Student: The target is a LysR-family DNA-binding transcriptional regulator from Rhodobacterales.

Its sequence is: MKHLRIYTAIRLIQRQGSIRKAADMLAVSPSALNRSIQNFEESIGAEIFERIPSGVRLTSAGELLLDVVDRHLVEFSELQRQFGHLRDGEIGALRVGLGADIAAGLPLQALADLEADMPGISVEVSSGREMRRLRNRDIDLAVVTNPETDRSVEVLAAGQVPLVVCASADWTARGARPGLWDLLDDRLVLPPEGTGARAAIAHAIRRHALAEGPVTSVAAPYLAQLMRGAGCVCIFPETVFAGVEAEVLQRIAIDIGAVQISVLRLAGATMSRPAERFLRFMEARLDGAGR

The starting minibinder is: SDFYENAIFIVKFTAPNPDDPDSNFVHALLFNPEIDLAIIFKTLETPDGKELLDEQVYPATESQFPDVVDIFIKTVEEFVEELKKQ

Here is the predicted structure of the unmutated complex.
């Protein structure tokens, strides 16, 4: 119990970058928290934090410690959830982070499959900072594009998904075979900055030496509503358009490339039954189901 | 304020300033799910920093949120039309 409390404090300090801010959140004095950290560092024979002008940051030993501790905290949280199921008879809970570039269509269909298969399940869906939130155990699974992974995460499933160009229904081509640069006179709608799909699109745009004009960045759930405006053209992973009515958007044949959609978990985490079933539904849908 | 600490990104429009090509007008919609509030704001962004030009706060419960997105869309459409009249 004492060691679990100090690990929670270390994670909070790392998240805040400041012992003072972390102490405020823990309702303890900054001097008491700092002394607890120093005593812990002495007990293990390594410094976990180093001072910097803006506050503190992890040392290499601190990064190693948190990697191990994160795995232990995930296992403990899973045990607490399983105890809740024994008391309440609840089938389970699942927290999923969806990248803002792909948080519509296919992944939502997989979540609907899960809810139909496991009635009474509690499902929480969120977007933003998926890799950080996975490592912080704020979510159980992340579904992201072209992730930069390390030893702290495990890729459970992956699929290649084309980037597609779609226009609003009233869009008129400027020729028989429009190129990407023909879109500069229209509102260009892209996935949010910091997403894997946005980076892949930006790379393709730079390869073609296109001038940057007005651009709209939108999270996938709001794309269809935004595209009802006249003269809009978007570039998104194809899976975003699953279940979208053809009357809203028209597909333009331009080759932009593809992204990898990956389902991730924290390395060493236990696969709950809801997580296993969600993974199965994701795999089936990423394979295109259309044999 | 506390709004921005928990805010998630929804949509952003960026366009070059016709009077200064090194600056951009930015319209953004952010949402704070902890308190069900959304903010639509406008900035002028340069390499040196950002200047807040306008900020409007909206209630954004589940039933209200689509209306806020429509407000953003109309705001951007009006702005683009004004730019084209120049």
């Amino acid at each position: 119990m004492k060691h679990l409390r100090i690990y929670t404090a270390i994670r909070l300090i790392q998240r805040q970058g400041s012992i003072r801010k972390a102490a405020d959140m823990l309702a303890v004095s900054p001097s008491a928290l700092n002394r607890s950290i120093q005593n812990f560092e002495e007990s293990i024979g390594a410094e976990i934090f180093e001072r910097i002008p803006s506050g503190v940051r992890l040392t290499s030993a601190g990064e190693l410690l948190l990697d191990v501790v994160d795995r232990h905290l995930v296992e403990f949280s899973e045990l607490q959830r399983q105890f809740g199921h024994l008391r309440d008879g609840e089938i389970g809970a699942l927290r999923v982070g969806l990248g803002a570039d792909i948080a519509a269509g296919l992944p939502l269909q997989a979540l609907a499959d899960l809810e139909a298969d496991m009635p009474g399940i509690s499902v929480e869906v969120s977007s933003g900072r998926e890799m950080r939130r996975l490592r912080n155990r704020d979510i159980d699974l992340a579904v992201v594009t072209n992730p930069e992974t390390d030893r702290s995460v495990e890729v459970l499933a992956a699929g290649q998904v084309p980037l597609v160009v779609c226009a609003s229904a009233d869009w008129t081509a400027r020729g028989a075979r429009p190129g990407l640069w023909d879109l500069l006179d229209d509102r260009l709608v892209l996935p949010p900055e910091g997403t894997g799909a946005r980076a892949a699109i930006a790379h393709a745009i730079r390869r073609h030496a296109l001038a940057e004009g007005p651009v709209t960045s939108v999270a996938a759930p709001y794309l269809a509503q935004l595209m009802r405006g006249a003269g809009c053209v978007c570039i998104f992973p194809e899976t975003v358009f699953a279940g979208v009515e053809a009357e809203v958007l028209q597909r333009i044949a331009i080759d932009i490339g593809a992204v990898q959609i990956s389902v991730l978990r924290l390395a060493g985490a236990t696969m709950s039954r809801p997580a296993e079933r969600f993974l199965r539904f994701m795999e089936a849908r990423l394979d295109g189901a259309g044999r | 304020s506390d709004f921005y600490e928990n805010a998630i990104f929804i949509v952003k429009f960026t366009a070059p300033n016709p009077d200064d090509p090194d600056s951009n007008f930015v319209h953004a919609l952010l949402f704070n799910p902890e308190i069900d509030l959304a903010i639509i704001f406008k900035t002028l962004e340069t390499p040196d920093g950002k200047e807040l030009l306008d900020e409007q706060v909206y209630p954004a419960t589940e039933s209200q949120f689509p209306d806020v997105v429509d407000i953003f869309i109309k705001t951007v459409e009006e702005f683009v039309e004004e730019l084209k009249k120049q």

Every structure and binding effect here is inferred by computation rather than measured.

As a first step, does F9V represent a predicted improvement in binding?

Tutor: No, a regression. Phe9, on the binder's first strand, rests against the target's Pro192, Ser217 and Val218. Valine keeps no steady contact, probably because it lacks the ring's reach. The starting design remains our reference for comparison.

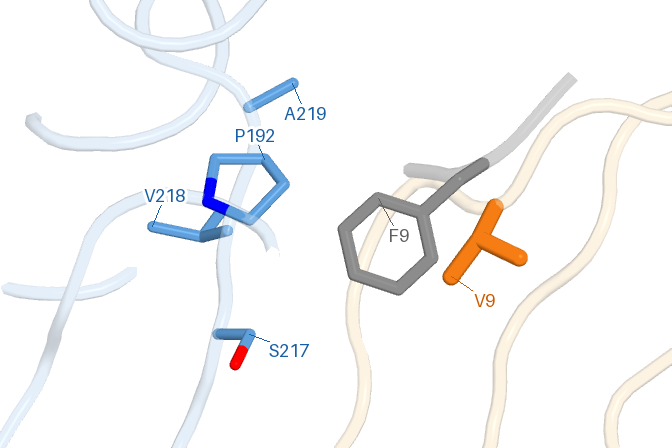
F9V beside target Pro192, Ser217, Val218 and Ala219, with the old side chain gray, the new one orange and target residues blue. Here and below, any dashes link polar atoms that lie close in one sampled model; the text goes by what most predictions agree on, which may be fewer bonds.

Student: Say whether I8G raises predicted binding.

Tutor: It doesn't; it lowers it sharply. Ile8 only grazes target Ser127, yet with glycine the binder cannot be placed reliably. Glycine's flexibility may destabilize the first strand.

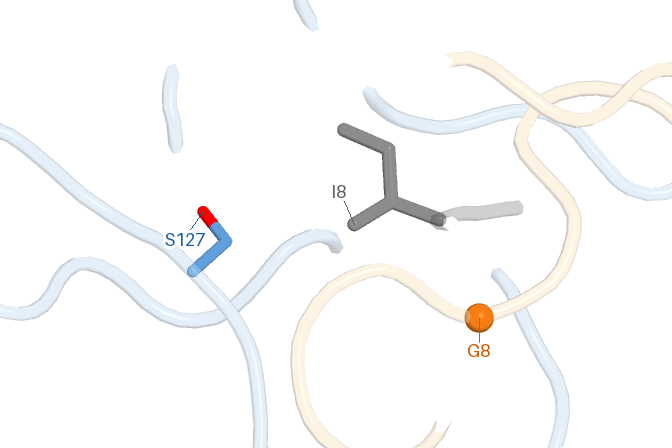
I8G with target Ser127.

Student: Is P16A predicted to strengthen or weaken binding?

Tutor: To weaken it greatly. Pro16, further along that strand, lies against target Pro214, and alanine loses the contact. Proline may supply both a packing surface and a rigid backbone.

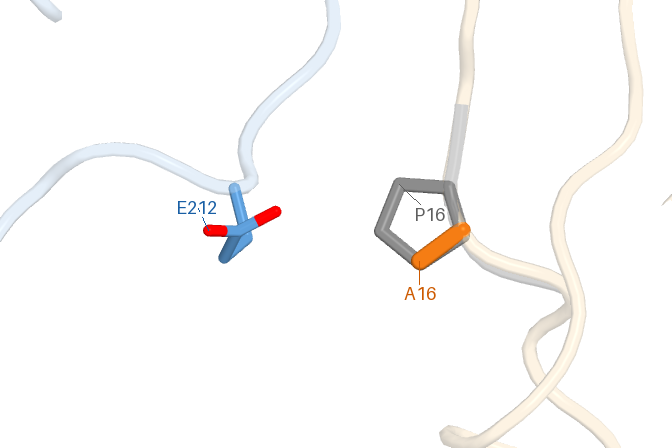
P16A with target Glu212, the old binder overlaid on the new pose.

Student: Does A15W improve modelled binding?

Tutor: No, it is a large regression. Ala15 also sits against target Pro214, and tryptophan leaves the binder's placement uncertain. Its broad, rigid ring may not fit there.

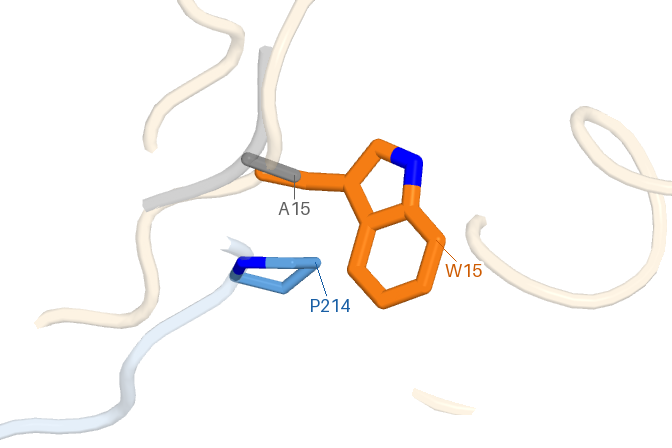
A15W with target Pro214, the variant overlaid on the earlier pose.

Student: Tell me whether D70P raises predicted binding.

Tutor: It doesn't; it lowers it. Asp70, in the binder's second helix, hydrogen-bonds to target Gln225. Proline's side chain cannot make that bond and only brushes the glutamine.

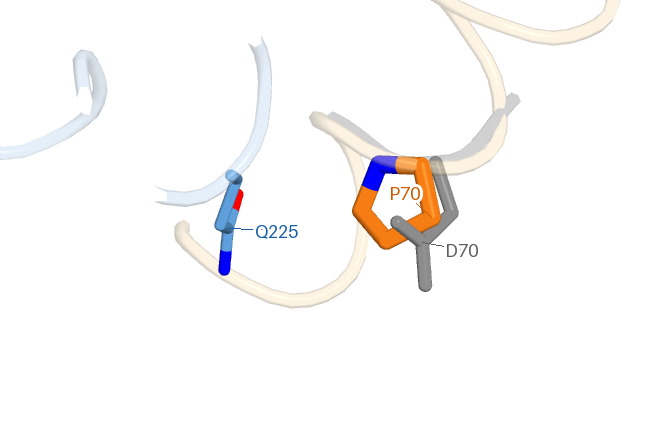
D70P with target Gln225, the old binder overlaid on the new pose.

Student: Is D70T expected to strengthen or weaken binding?

Tutor: To weaken it greatly. Threonine also loses the bond to target Gln225, despite its hydroxyl, so aspartate's carboxylate seems to matter. The contacts don't explain why threonine costs more than proline.

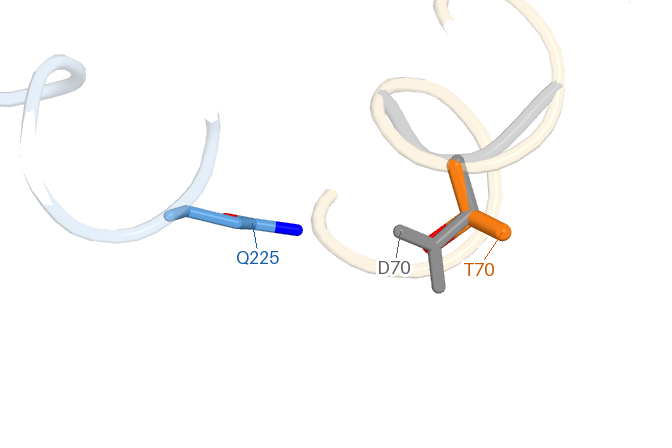
D70T with target Gln225, the old binder overlaid on the new pose.

Student: Does I73V represent a predicted improvement?

Tutor: No, it is neither better nor worse. Ile73, in the second helix, leans on target Leu226, while the shorter valine just skims Leu226 and Arg187. A little less packing seems tolerable here. The reference keeps isoleucine.

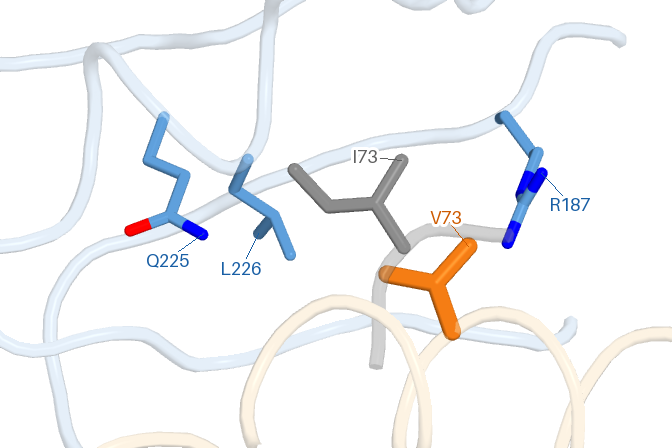
I73V with target Arg187, Gln225 and Leu226.

Student: Say whether E77D raises computed binding.

Tutor: It does. Both acids form a salt bridge from the second helix to target Arg187, but aspartate is one carbon shorter, and the binder shifts. The shorter link may seat it better. E77D joins the reference.

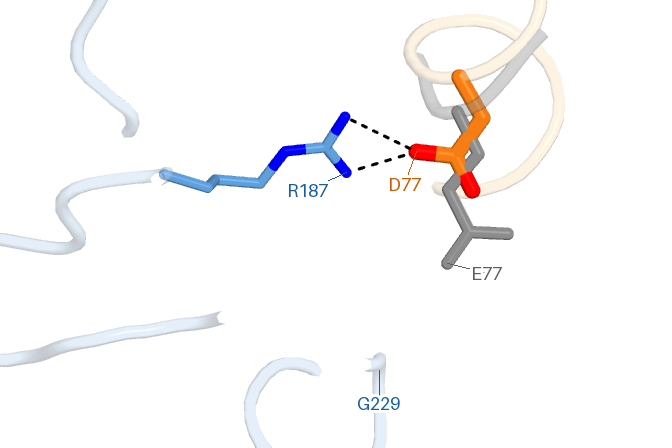
E77D with target Arg187 and Gly229.

Student: Is A15Q predicted to strengthen or weaken binding?

Tutor: To strengthen it. Glutamine keeps alanine's contact with target Pro214, the binder repositions, and its Pro16 gains packing against target Gly213. A slender, flexible side chain may fit where tryptophan apparently cannot. The reference is now A15Q/E77D.

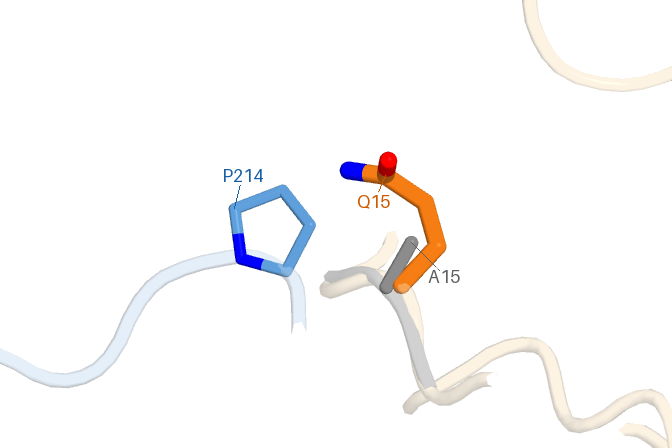
A15Q with target Pro214, the old binder overlaid on the new pose.

Student: Does K12R improve modelled binding?

Tutor: No, it is a regression. Lys12, on the first strand, makes a salt bridge with target Glu193 and a backbone hydrogen bond with target Ser217. Arginine keeps only the backbone bond. Its charge is the same, so its length or flat tip probably suits the site less well.

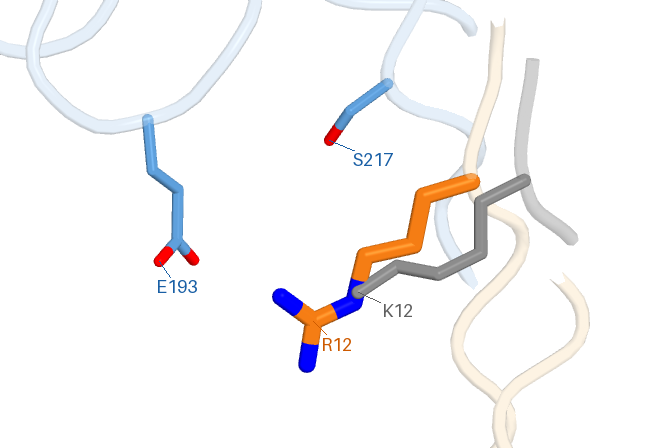
K12R with target Glu193 and Ser217.

Student: Say whether L37M raises predicted binding.

Tutor: It doesn't; the prediction is flat. Neither side chain, on the binder's third strand, holds a contact with the target, which fits a neutral swap between similar hydrophobic residues. The reference keeps leucine.

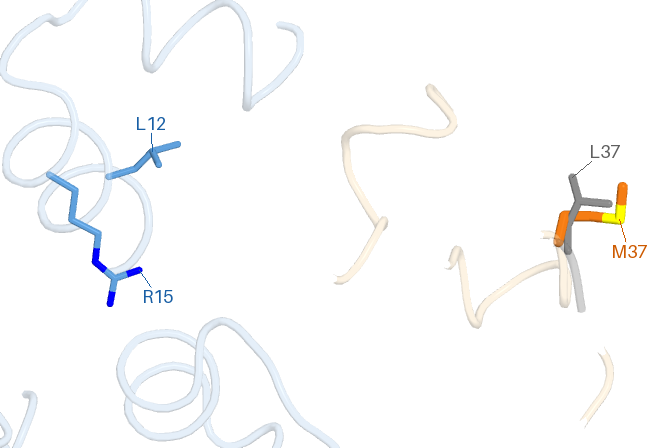
L37M with target Leu12 and Arg15.

Student: Is F9L expected to strengthen or weaken binding?

Tutor: To weaken it. Like valine, leucine loses the packing against target Pro192, Ser217 and Val218. Being hydrophobic appears insufficient, and spanning this patch may take the aromatic ring.

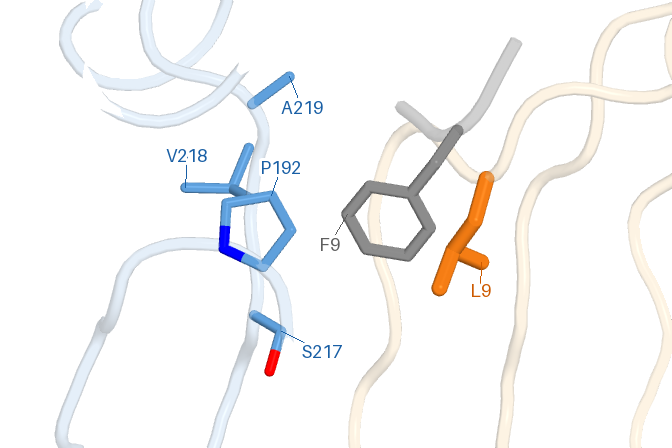
F9L with target Pro192, Ser217, Val218 and Ala219.

Student: Does F13I represent a predicted improvement?

Tutor: No, a severe regression. Phe13, on the first strand, lies against target Pro214, and with isoleucine no dependable arrangement of the complex emerges. Aromatic faces often pair well with proline rings, which a branched side chain may not reproduce.

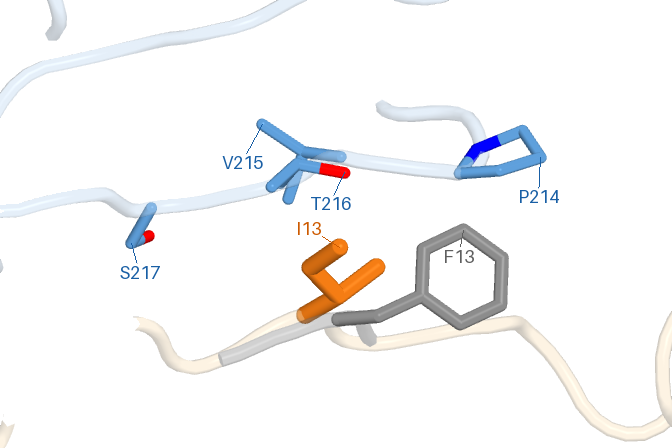
F13I with target Pro214, Val215, Thr216 and Ser217, the variant overlaid on the earlier pose.

Student: Tell me whether V76D raises computed binding.

Tutor: It doesn't; it lowers it steeply. Val76, in the second helix, hardly reaches target Arg187, whereas aspartate forms a salt bridge with it. The binder shifts and its Ile73 gains target Gln225, but its Phe9 loses target Val218 and its Pro16 loses target Gly213. The new bridge seems not to repay the disturbed strand packing.

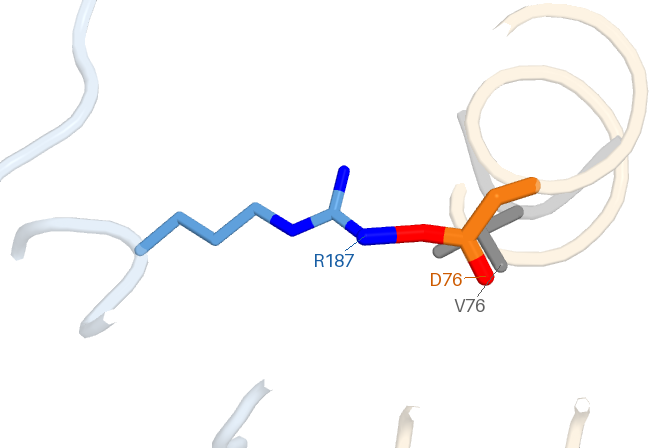
V76D with target Arg187, the old binder overlaid on the new pose.

Student: Is Y4D predicted to strengthen or weaken binding?

Tutor: To weaken it greatly. Neither residue, in the binder's first helix, makes steady contact with the target, yet binder Phe9 loses its hold on target Val218. The effect looks indirect: tyrosine may support the fold that positions the strand.

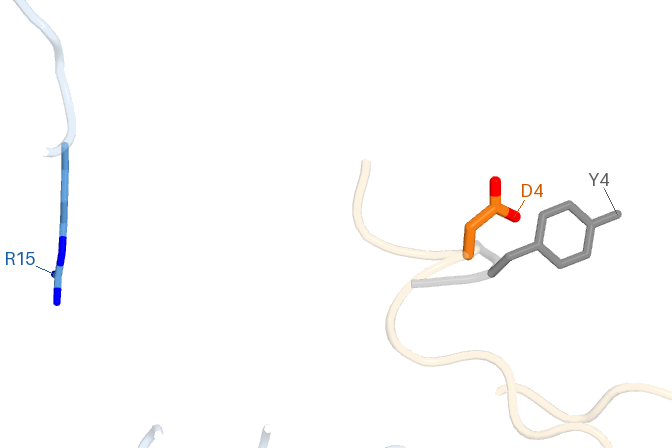
Y4D with target Arg15.

Student: Does I35W improve modelled binding?

Tutor: No, it is a regression. This binder loop position has no lasting target contact before or after the mutation, so the contacts leave the result unexplained.

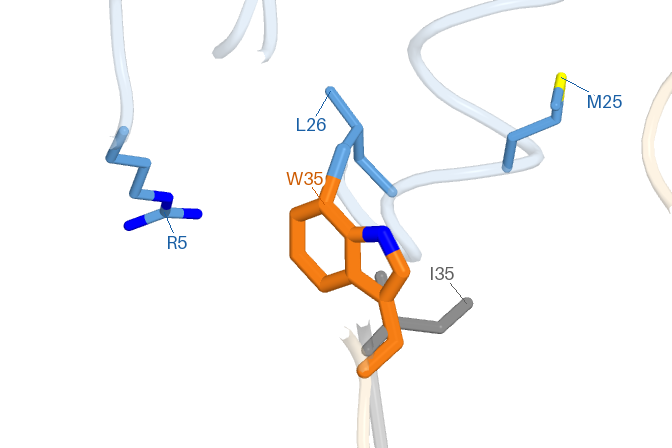
I35W with target Arg5, Met25 and Leu26, the old binder overlaid on the new pose.

Student: Say whether F65L raises predicted binding.

Tutor: It does, by a wide margin. Leucine sits against target Tyr222 as phenylalanine does, and binder Ile73 gains packing against target Gln225. The smaller side chain may let the second helix settle more snugly. F65L joins the reference.

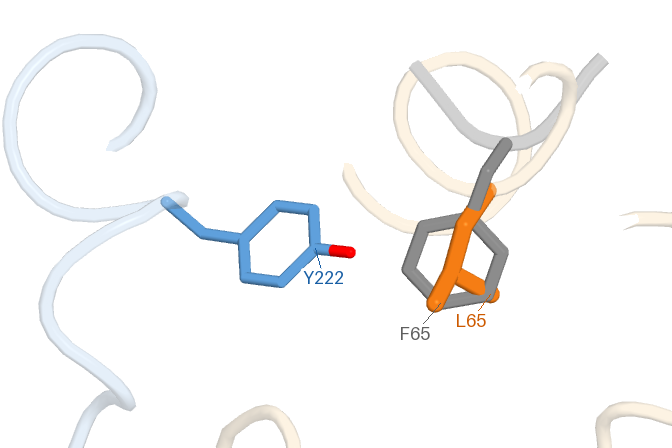
F65L with target Tyr222.

Student: Which design is best after all these steps?

Tutor: A15Q/F65L/E77D, which is predicted to bind far better than the start, with a confidently modelled interface.

Its sequence is: SDFYENAIFIVKFTQPNPDDPDSNFVHALLFNPEIDLAIIFKTLETPDGKELLDEQVYPATESQLPDVVDIFIKTVDEFVEELKKQ

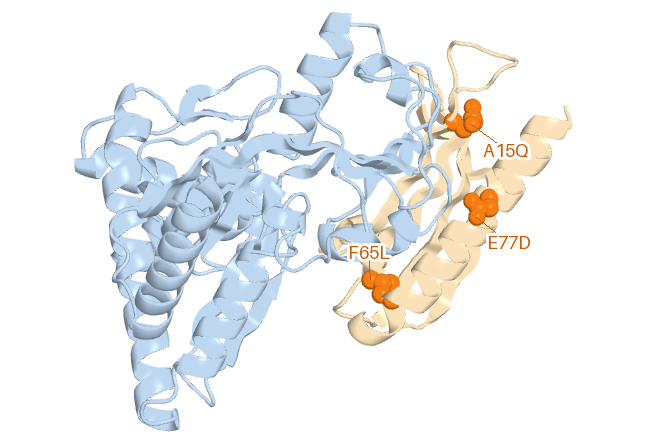
The whole final complex, with the target pale blue, the binder pale orange and the A15Q/F65L/E77D side chains as orange spheres.

Student: So what does this target want from a binder?

Tutor: The predictions favor a strand paired with the target's own strand, with a helix alongside. Binder Ile10, Lys12 and Thr14 make backbone hydrogen bonds to target Ala219, Ser217 and Val215, respectively. On that binder strand, the favored side chains are phenylalanine at 9 for the patch around target Val218, lysine at 12 for target Glu193, and phenylalanine at 13 and proline at 16 for target Pro214. At 15, glutamine fares better than alanine.

On the binder helix, they favor leucine over phenylalanine at 65 against target Tyr222, aspartate at 70 for target Gln225, and the shorter acid at 77 for target Arg187. Position 73, by target Leu226, accepts isoleucine or valine.

They disfavor replacing the strand's aromatic rings with branched side chains, along with glycine at 8, arginine at 12, and tryptophan at 15 or 35. They also argue against aspartate at 4 or 76: a residue with little target contact can still matter, and an extra salt bridge can come at the cost of packing elsewhere.